Target, a YggU family protein: MYIHVKVVAGAPKESFSPRPSRAGQAKSSDHFEVSVKEKAERNEANNRVLALVASHFKVPVAKVRIVNGHRHPSKLLVVED

Starting antibody Fv, heavy and light variable domains: VH: EVQLVQSGAEVKKPGSSVKVSCKASGGTSNSLATSWVRQAPGQGLEWMGVIFPTLGKTNYAQKFQGRVTITADESTSTAYMELSSLRSEDTAVYYCARMDYNPARGESVTYWGQGTLVTVSS VL: NFMLTQPHSVSESPGKTVTISCTRSSGDIDFTFVQWYQQRPGSAPTTVIYDNDERPSGVPDRFSGSIDSSSNSASLTISGLKTEDEADYYCQSVDTSKVAPVFGGGTKLTVL

Structure prediction before any mutation:
């Protein structure tokens, strides 16, 4: 499945929460906001995002891939379910 | 740099099947996804299906469900698309489109094969 | 289910700037990444923009991409037009519910 993640890098605390896919809509099962402590340089934040997504879906991290937006706060991921 | 080379043009009769290959060569590549896209004469691009090789997952456009099979052989870096029960409206150029991840640049760029003309005529 | 709508054709003179729009009919364009493909007559498509606004290596910097959230659209802008830019241009996004790419209908660019 594809999931969309909005990342806040360099945050004081980690978080992982569902978010609406559109303004004013109910939370969706494929849109998340993720905060990580790692800074948005190189792959550090991205690697932590992959780990948190894998933990949420209870899959190995190798089953989670960023498909688009490696350099953007918004990312499109594929997860094997 | 990744290069995709597809199998040669084919002329087919209605009711038969065609299998098109798409071999990746050159550079270091990590395929994220390979799509098959066709283009009828004078028409736009039409998506047929996708394979995610490392996940072993396929997804097909509803229009082609039951007629299309997409496979991949990671040992030869080759993807295949087979379309059965051919009819004249299946005459098109068939492209493979492979999204490759470049870990050094953190980029996911789509590369296209040269296309394979399949002509269905009686 | 959504569509990507592009103008059927656009034309402009060499040296000028053209913008090709790509409007998403439903769902937010901001949450999907737009690719742009160039297809010259008789040739396979090639990627000129990925991830909304990034250029692959070898693509001239006169090609640029952008997103406008308020109109729910993407744009491909080509400055300093050359006759070699005459081609069909396709935008592409994803339907996340179907795990499927979606293509715009294509825009024929004529350089007069």
């Amino acid at each position: 499945m594809y999931i969309h993640v909005k990342v806040v890098a360099g945050a004081p605390k980690e978080s992982f929460s569902p978010r609406p896919s559109r303004a004013g809509q109910a939370k969706s099962s494929d849109h998340f906001e993720v905060s990580v402590k790692e800074k948005a340089e190189r792959n550090e934040a991205n690697n932590r995002v992959l780990a948190l997504v894998a933990s949420h879906f209870k899959v190995p991290v190798a089953k989670v891939r960023i498909v688009n937006g490696h350099r953007h706060p918004s990312k499109l991921l594929v997860v094997e379910d | 740099e990744v290069q995709l080379v597809q199998s040669g043009a084919e002329v087919k009769k209605p009711g038969s099947s065609v299998k098109v290959s798409c071999k990746a060569s050159g550079g270091t590549s990590n395929s994220l996804a390979t799509s098959w896209v066709r283009q009828a004469p004078g028409q736009g691009l039409e998506w047929m299906g996708v394979i995610f090789p490392t996940l072993g997952k396929t997804n097909y456009a509803q229009k082609f469900q039951g007629r299309v099979t997409i496979t991949a052989d990671e040992s030869t870096s080759t993807a295949y698309m087979e379309l059965s029960s051919l009819r004249s409206e299946d005459t098109a150029v068939y492209y493979c489109a492979r999204m490759d991840y470049n870990p050094a640049r953190g980029e996911s760029v789509t590369y296209w094969g040269q296309g394979t003309l399949v002509t269905v005529s009686s | 289910n959504f569509m990507l709508t592009q103008p059927h054709s656009v034309s402009e003179s060499p040296g000028k700037t053209v913008t090709i729009s790509c409007t998403r009919s439903s769902g937010d364009i901001d949450f999907t990444f737009v690719q742009w493909y160039q297809q010259r007559p008789g040739s396979a498509p090639t990627t000129v923009i990925y991830d909304n606004d990034e250029r692959p290596s070898g693509v001239p910097d006169r090609f640029s991409g952008s997103i406008d959230s308020s109109s729910n659209s993407a744009s491909l802008t080509i400055s300093g037009l050359k006759t070699e830019d005459e081609a069909d241009y396709y935008c592409q996004s994803v339907d996340t519910s179907k795990v499927a790419p979606v293509f715009g209908g294509g825009t024929k660019l004529t350089v007069l």

The site covers several target strands and their adjoining loops. Heavy Phe52, Leu55 and Met99 lie over a patch around target Val67 and Val78, and heavy Tyr101 meets target His70. Light Phe33 rests on the stretch from target Asn68 to Leu76, beside light Asp51, which hydrogen-bonds to target Asn68 and the Gly69 backbone. CDR-L3 covers target Met1 and Tyr2, while light Asp28 forms a salt bridge with target Arg22.

Numbering runs sequentially along each chain, and antibody residues are labeled heavy or light. Nothing here is measured: both structures and binding outcomes are computed predictions. Each candidate is built on and compared with the reference, the best design so far.

The first candidate models light Val99→Leu, which appears to leave binding unaffected. Either side chain at this CDR-L3 position lies against target Met1 and Tyr2, so the extra carbon finds no new partner. The starting design remains the reference.

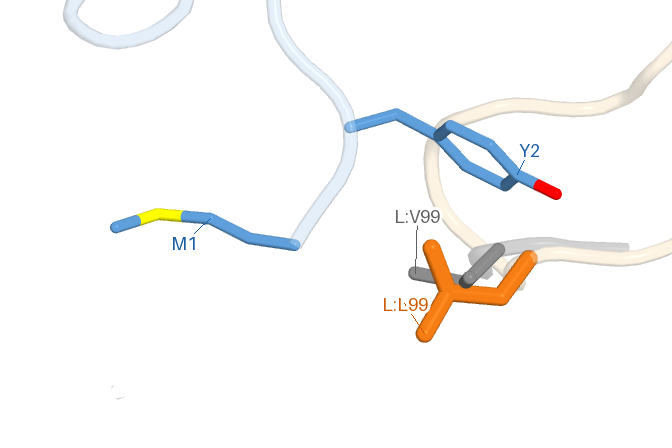
Light Val99→Leu beside target Met1 and Tyr2, with the old side chain gray, the new one orange and target residues blue. In every panel, a dashed line is a polar contact in that particular model; the discussion ignores those that don't recur across predictions.

Model output for light Phe31→Arg with light Asp51→His: severely impaired binding. In the reference, light Phe31 touches target His4 and light Asp51 bonds to target Asn68 and Gly69. The candidate cannot be placed reliably, so its contacts are unknown. Losing those bonds or bringing a positive charge near target Arg19 and Arg22 could each be responsible.

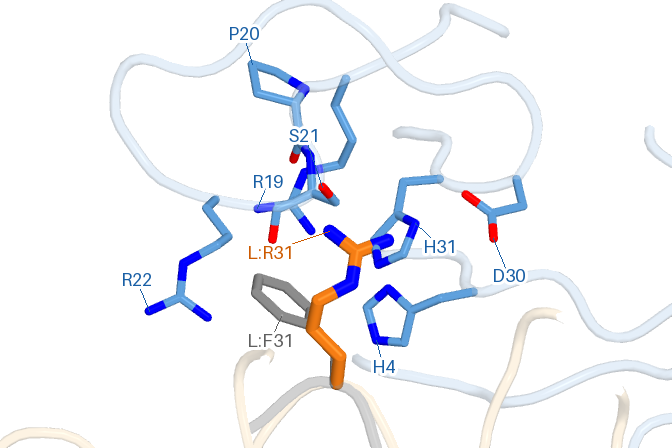
Light Phe31→Arg, overlaid on the reference pose, with target His4, Arg19, Arg22 and His31.

Predicted consequence of heavy Lys57→Leu with heavy Gly106→Asp: strengthened binding. In CDR-H3, the glycine only grazes target His70, whereas the aspartate lies against target Arg71 and makes a backbone hydrogen bond with it. Nearby, light Glu54 gains a salt bridge to that arginine, and light Asp51 and Asp53 bond to target His72. Heavy position 57 stays peripheral, which suggests the gain comes from the target's Arg71 loop, though neither mutation is tested alone. Both enter the reference.

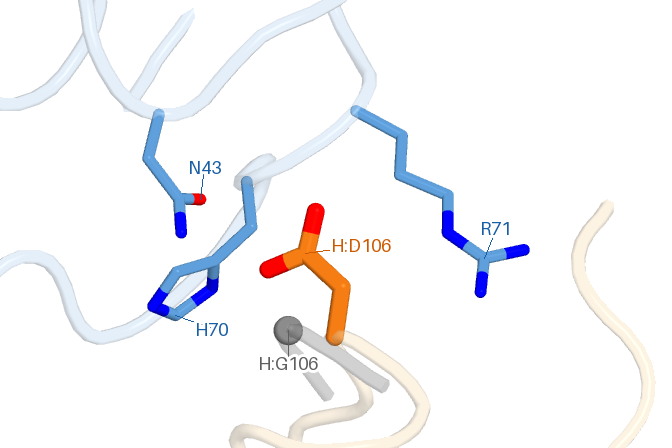
Heavy Gly106→Asp with target Asn43, His70 and Arg71.

What heavy Phe52→Ile with light Gly27→Trp does to predicted binding is reduce it sharply. The CDR-H2 phenylalanine sits on target Val78 and the CDR-L1 glycine just reaches target Arg22, but the candidate yields no dependable pose for comparison. Isoleucine may fail to fill the ring's space, or tryptophan may crowd a loop suited to glycine.

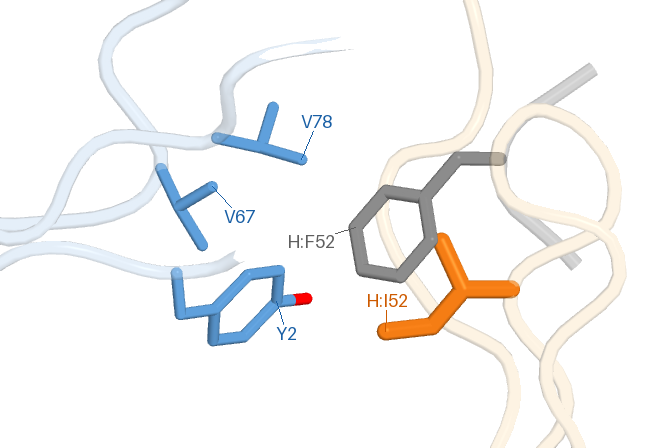
Heavy Phe52→Ile with target Tyr2, Val67 and Val78.

Owing to heavy Asp106→Gln and light Asp95→Glu, the modeled complex strengthens. The glutamine stays against target Arg71 and exchanges the backbone bond there for a hydrogen bond to target Asn43, plausibly because its amide reaches farther. Light Glu95 brushes target Tyr2, where the aspartate has no lasting contact. Next to it, light Thr96 pairs backbone to backbone with target Tyr2, and light Ser97 bonds to target Asp30. The two mutations are carried forward together.

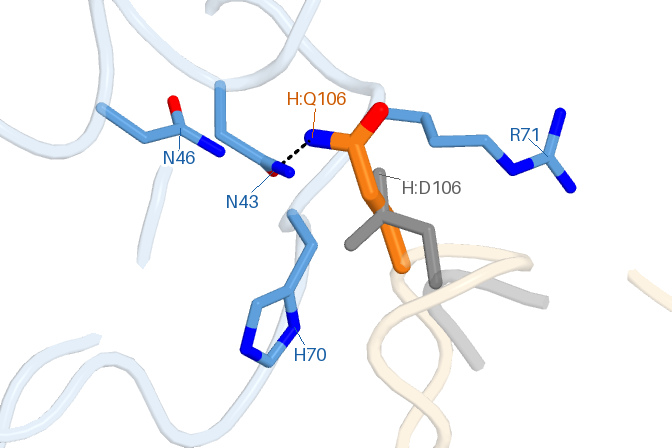
Heavy Asp106→Gln with target Asn43, Asn46, His70 and Arg71.

Modeled next is light Pro101→Asp, and it appears to enhance binding. The proline makes no stable target contact and the aspartate only skims target Tyr2, so direct contacts explain little. Elsewhere, light Tyr50 gains a hydrogen bond to target Arg71. Removing proline's backbone constraint may let CDR-L3 and its neighbors settle differently. This candidate becomes the reference.

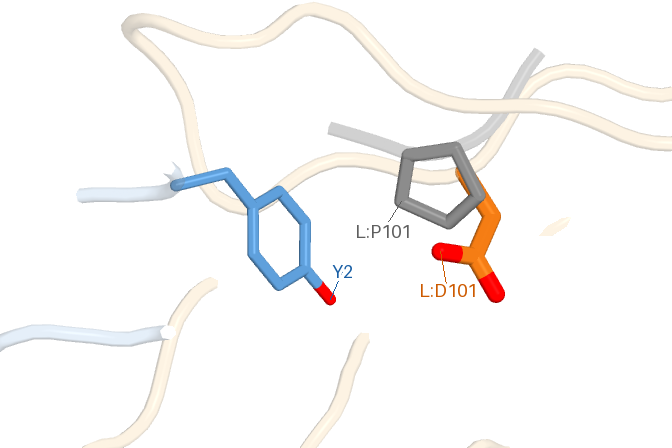
Light Pro101→Asp with target Tyr2.

Model output for heavy Leu57→Ile with light Thr96→Ser: essentially unaltered binding. Both isomers at heavy position 57 touch target Glu80. The serine gives up the threonine's contacts with target Tyr2, Asp30 and His31 for a backbone bond to target His4, while light Ser97 takes over the pairing with target Tyr2. The exchange looks even, and the reference stands.

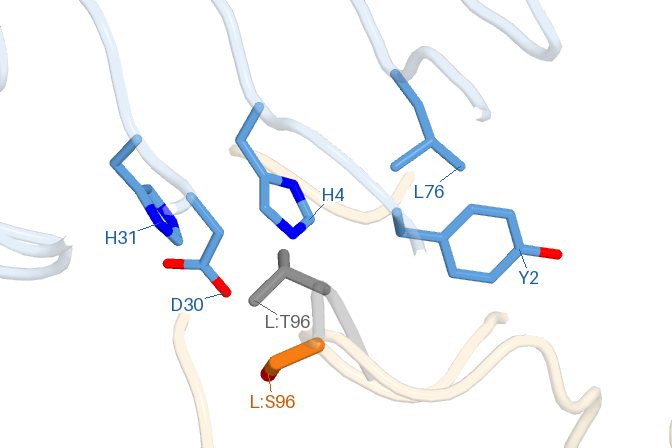
Light Thr96→Ser with target Tyr2, His4, Asp30 and His31.

Computed consequence of heavy Arg105→Tyr: preserved binding. This CDR-H3 residue holds target Arg71 through a backbone hydrogen bond, which survives the swap. The ring adds no contact and is not kept.

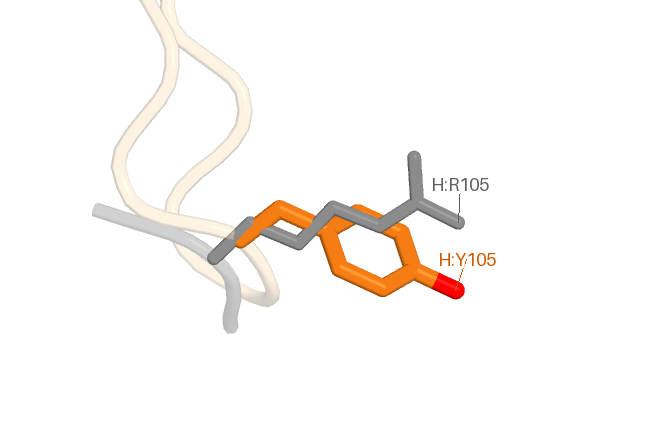
Heavy Arg105→Tyr, with no target residue near enough to draw.

What heavy Leu55→Asp with light Val99→Ile is expected to do to binding is reduce it. The CDR-H2 leucine nestles against target Lys63, Arg65 and Val78, with a backbone bond to the lysine. Aspartate loses all of this and puts a negative charge near target Glu80. Light Ile99 still covers target Met1 and Tyr2, so the heavy mutation is the likelier cause.

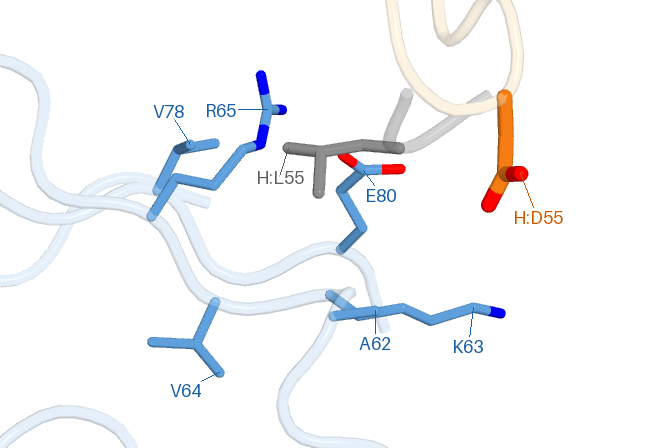
Heavy Leu55→Asp with target Lys63, Arg65, Val78 and Glu80.

Owing to heavy Tyr101→His and light Lys98→Tyr, the predicted complex weakens greatly. Heavy Tyr101 leans on target His70, but the histidine instead touches target Val67 and bonds to its backbone. Heavy Thr54 and Leu55 lose their bonds to target Arg65 and Lys63, suggesting a shifted fit. Light Tyr98 meets target Tyr2 more fully than the lysine does, yet the pair still fares badly, and their separate effects are unresolved.

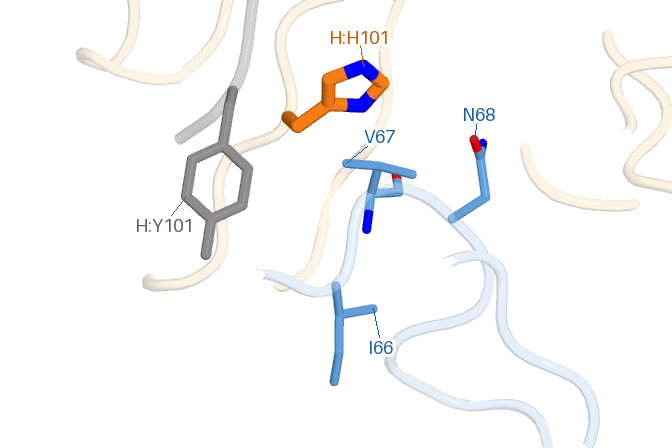
Heavy Tyr101→His, with the reference overlaid on the new pose, beside target Ile66, Val67 and Asn68.

Here the modeled mutation is heavy Arg105→Glu, and binding appears unaffected. The backbone bond to target Arg71 persists despite the charge reversal. With arginine, tyrosine and glutamate performing alike, the side chain probably matters little. The reference keeps arginine.

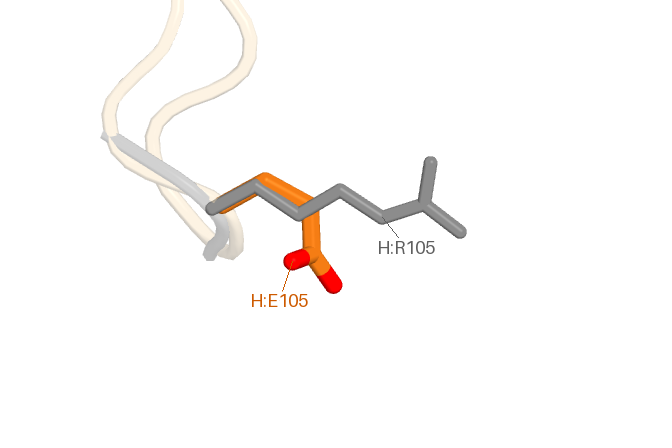
Heavy Arg105→Glu, with no target residue within drawing range.

Model output for light Ser97→Gly with light Lys98→Gly: binding much as before. Both glycines pair with the backbone of target Tyr2 as light Thr96 lets go of it, and light position 97 keeps its bond to target Asp30. This part of CDR-L3 seems to work mainly through its backbone. Neither glycine is adopted.

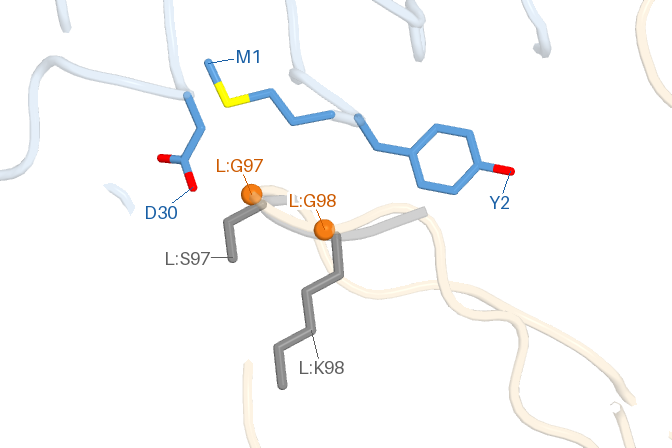
Light Ser97→Gly and Lys98→Gly with target Met1, Tyr2 and Asp30.

Predicted consequence of light Val94→Ala with light Thr96→Asn: preserved binding. Alanine still touches target Tyr2 but no longer reaches target Leu76. Asparagine, like serine before it, replaces the threonine's contacts with a backbone bond to target His4. Light Phe31 also gains a backbone bond there, perhaps offsetting the losses. The reference is unchanged.

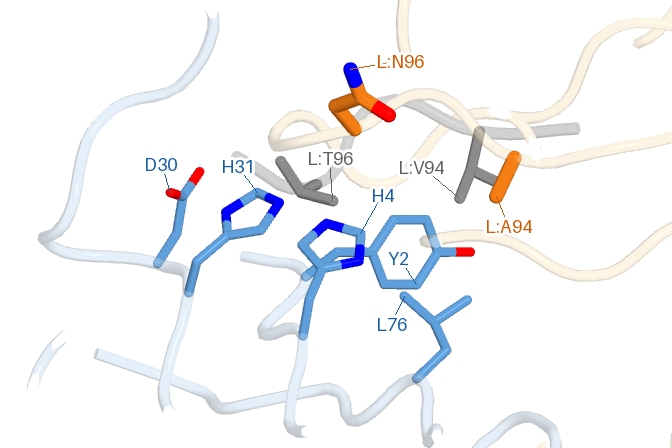
Light Val94→Ala and Thr96→Asn with target Tyr2, His4, Asp30 and Leu76.

What light Phe33→Gln does to modeled binding is reduce it drastically. The CDR-L1 ring spans target Asn68, Gly69, Ser74, Lys75 and Leu76. Glutamine retains the packing only at target Asn68 and adds hydrogen bonds to target Ser74, while heavy Leu55 and light Thr96 lose bonds of their own. Because this mutation comes alone, it argues that polar bonds are a poor substitute for a broad, flat face here.

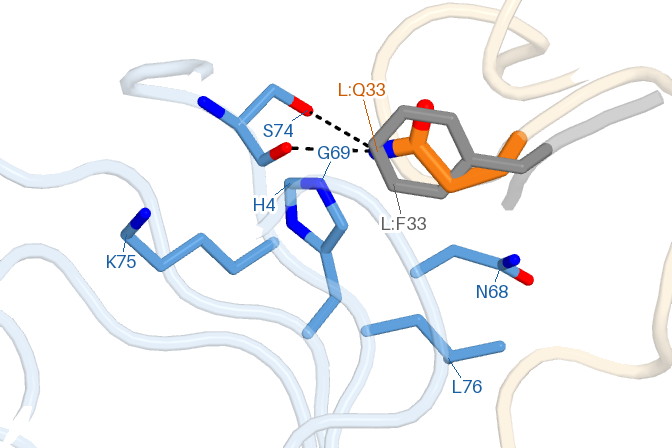
Light Phe33→Gln with target Asn68, Gly69, Ser74, Lys75 and Leu76.

Owing to heavy Leu32→Pro and light Phe31→Met, the computed complex weakens. Proline loses the CDR-H1 leucine's contact with target Arg65, and although heavy Ser31 now touches that arginine, heavy Thr54 no longer bonds to it. Methionine keeps the phenylalanine's contacts with target His4, Arg19 and His31, missing only target Ser21. Distortion by proline is a reasonable explanation, but the methionine may contribute.

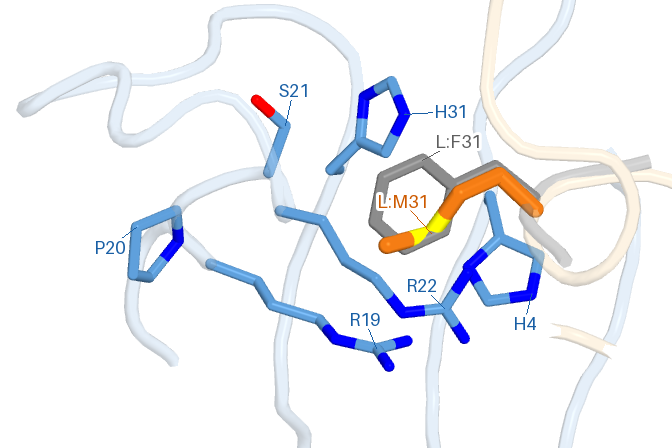
Light Phe31→Met with target His4, Arg19, Ser21 and His31.

Modeled in this case are light Phe31→Leu and light Thr96→Ser, which appear to leave binding where it is. Leucine stays on target His31 but loses the ring's packing against target His4, Arg19 and Ser21. Both new residues make backbone bonds to target His4, and light Ser97 again picks up target Tyr2. An aromatic ring at light position 31 thus seems dispensable, at least alongside this serine. The reference holds.

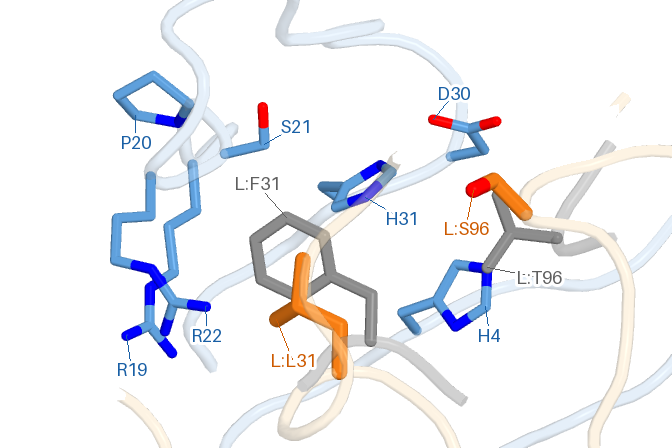
Light Phe31→Leu and Thr96→Ser with target His4, Arg19, Asp30 and His31.

Model output for heavy Ser31→Asn with light Val94→Tyr: no appreciable change in binding. Heavy position 31 has no lasting target contact in either form. The tyrosine keeps target Tyr2 and Leu76 and extends to hydrogen-bond with target Asn68, but light Thr96 loses its bonds to target Tyr2 and Asp30. Gain and loss may cancel, and neither mutation is kept.

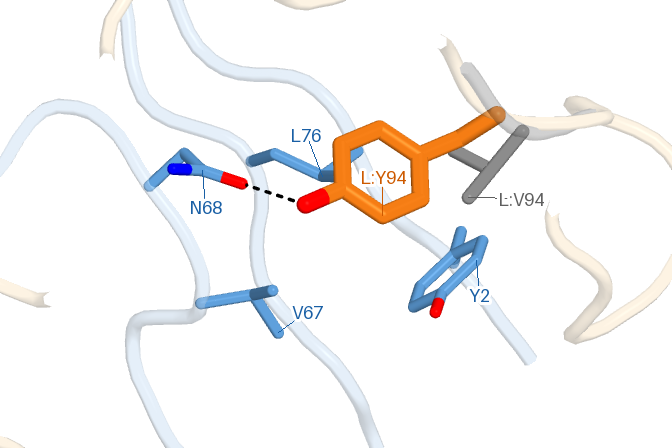
Light Val94→Tyr with target Tyr2, Val67, Asn68 and Leu76.

Expected consequence of light Thr96→Ser alone: preserved binding. Its contacts with target Tyr2, Asp30 and His31 again give way to a backbone bond with target His4, and light Tyr50 releases target Arg71. The serine is therefore enough to produce this rearrangement, also seen in the paired candidates, with no net benefit. Threonine stays.

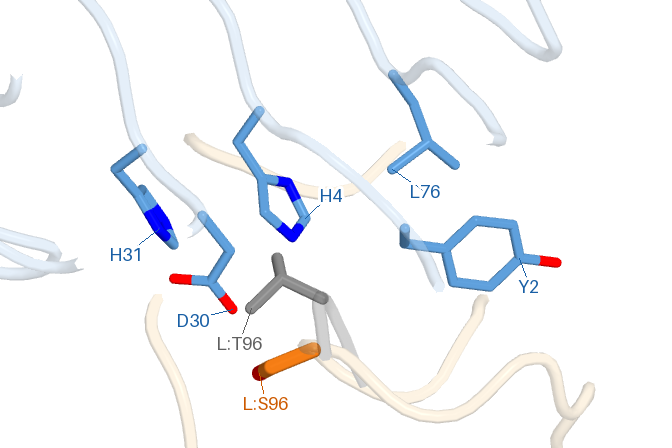
Light Thr96→Ser with target Tyr2, His4, Asp30, His31 and Leu76.

The best design of the series carries heavy Lys57→Leu, heavy Gly106→Gln, light Asp95→Glu and light Pro101→Asp. Its predicted binding is far better than that of the start, with moderate confidence in the modeled interface.

Its sequence: VH: EVQLVQSGAEVKKPGSSVKVSCKASGGTSNSLATSWVRQAPGQGLEWMGVIFPTLGLTNYAQKFQGRVTITADESTSTAYMELSSLRSEDTAVYYCARMDYNPARQESVTYWGQGTLVTVSS VL: NFMLTQPHSVSESPGKTVTISCTRSSGDIDFTFVQWYQQRPGSAPTTVIYDNDERPSGVPDRFSGSIDSSSNSASLTISGLKTEDEADYYCQSVETSKVADVFGGGTKLTVL

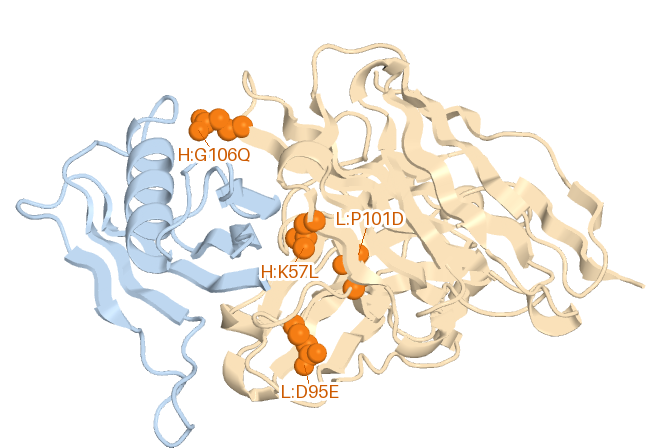
The final complex, with the target pale blue, the antibody pale orange and side chains that differ from the start as orange spheres.

The predictions favor a binder that covers this target's strands with nonpolar side chains. The clearest case is light Phe33, whose flat ring lies between target Asn68 and Leu76. Paired mutations also support, less directly, keeping heavy Phe52 and Leu55 over target Val78, heavy Tyr101 on target His70 and heavy Leu32 on target Arg65.

Around that core, the predictions favor polar partners: light Asp51 for target Asn68 and Gly69, light Glu54 for target Arg71, and a glutamine at heavy position 106 that reaches target Asn43 while touching Arg71. In CDR-L3 they prefer aspartate to proline at light position 101, in a loop that also carries light Glu95 and pairs with the backbone of the target's first strand. Heavy position 105 and light positions 94, 96, 97 and 99 accept other side chains without predicted gain.

The changes to avoid are polar replacements for core packing residues, an acid beside target Glu80 and, more tentatively, proline at heavy position 32, arginine at light position 31 or tryptophan at light position 27. In these models, a new hydrogen bond does not make up for lost packing in the core.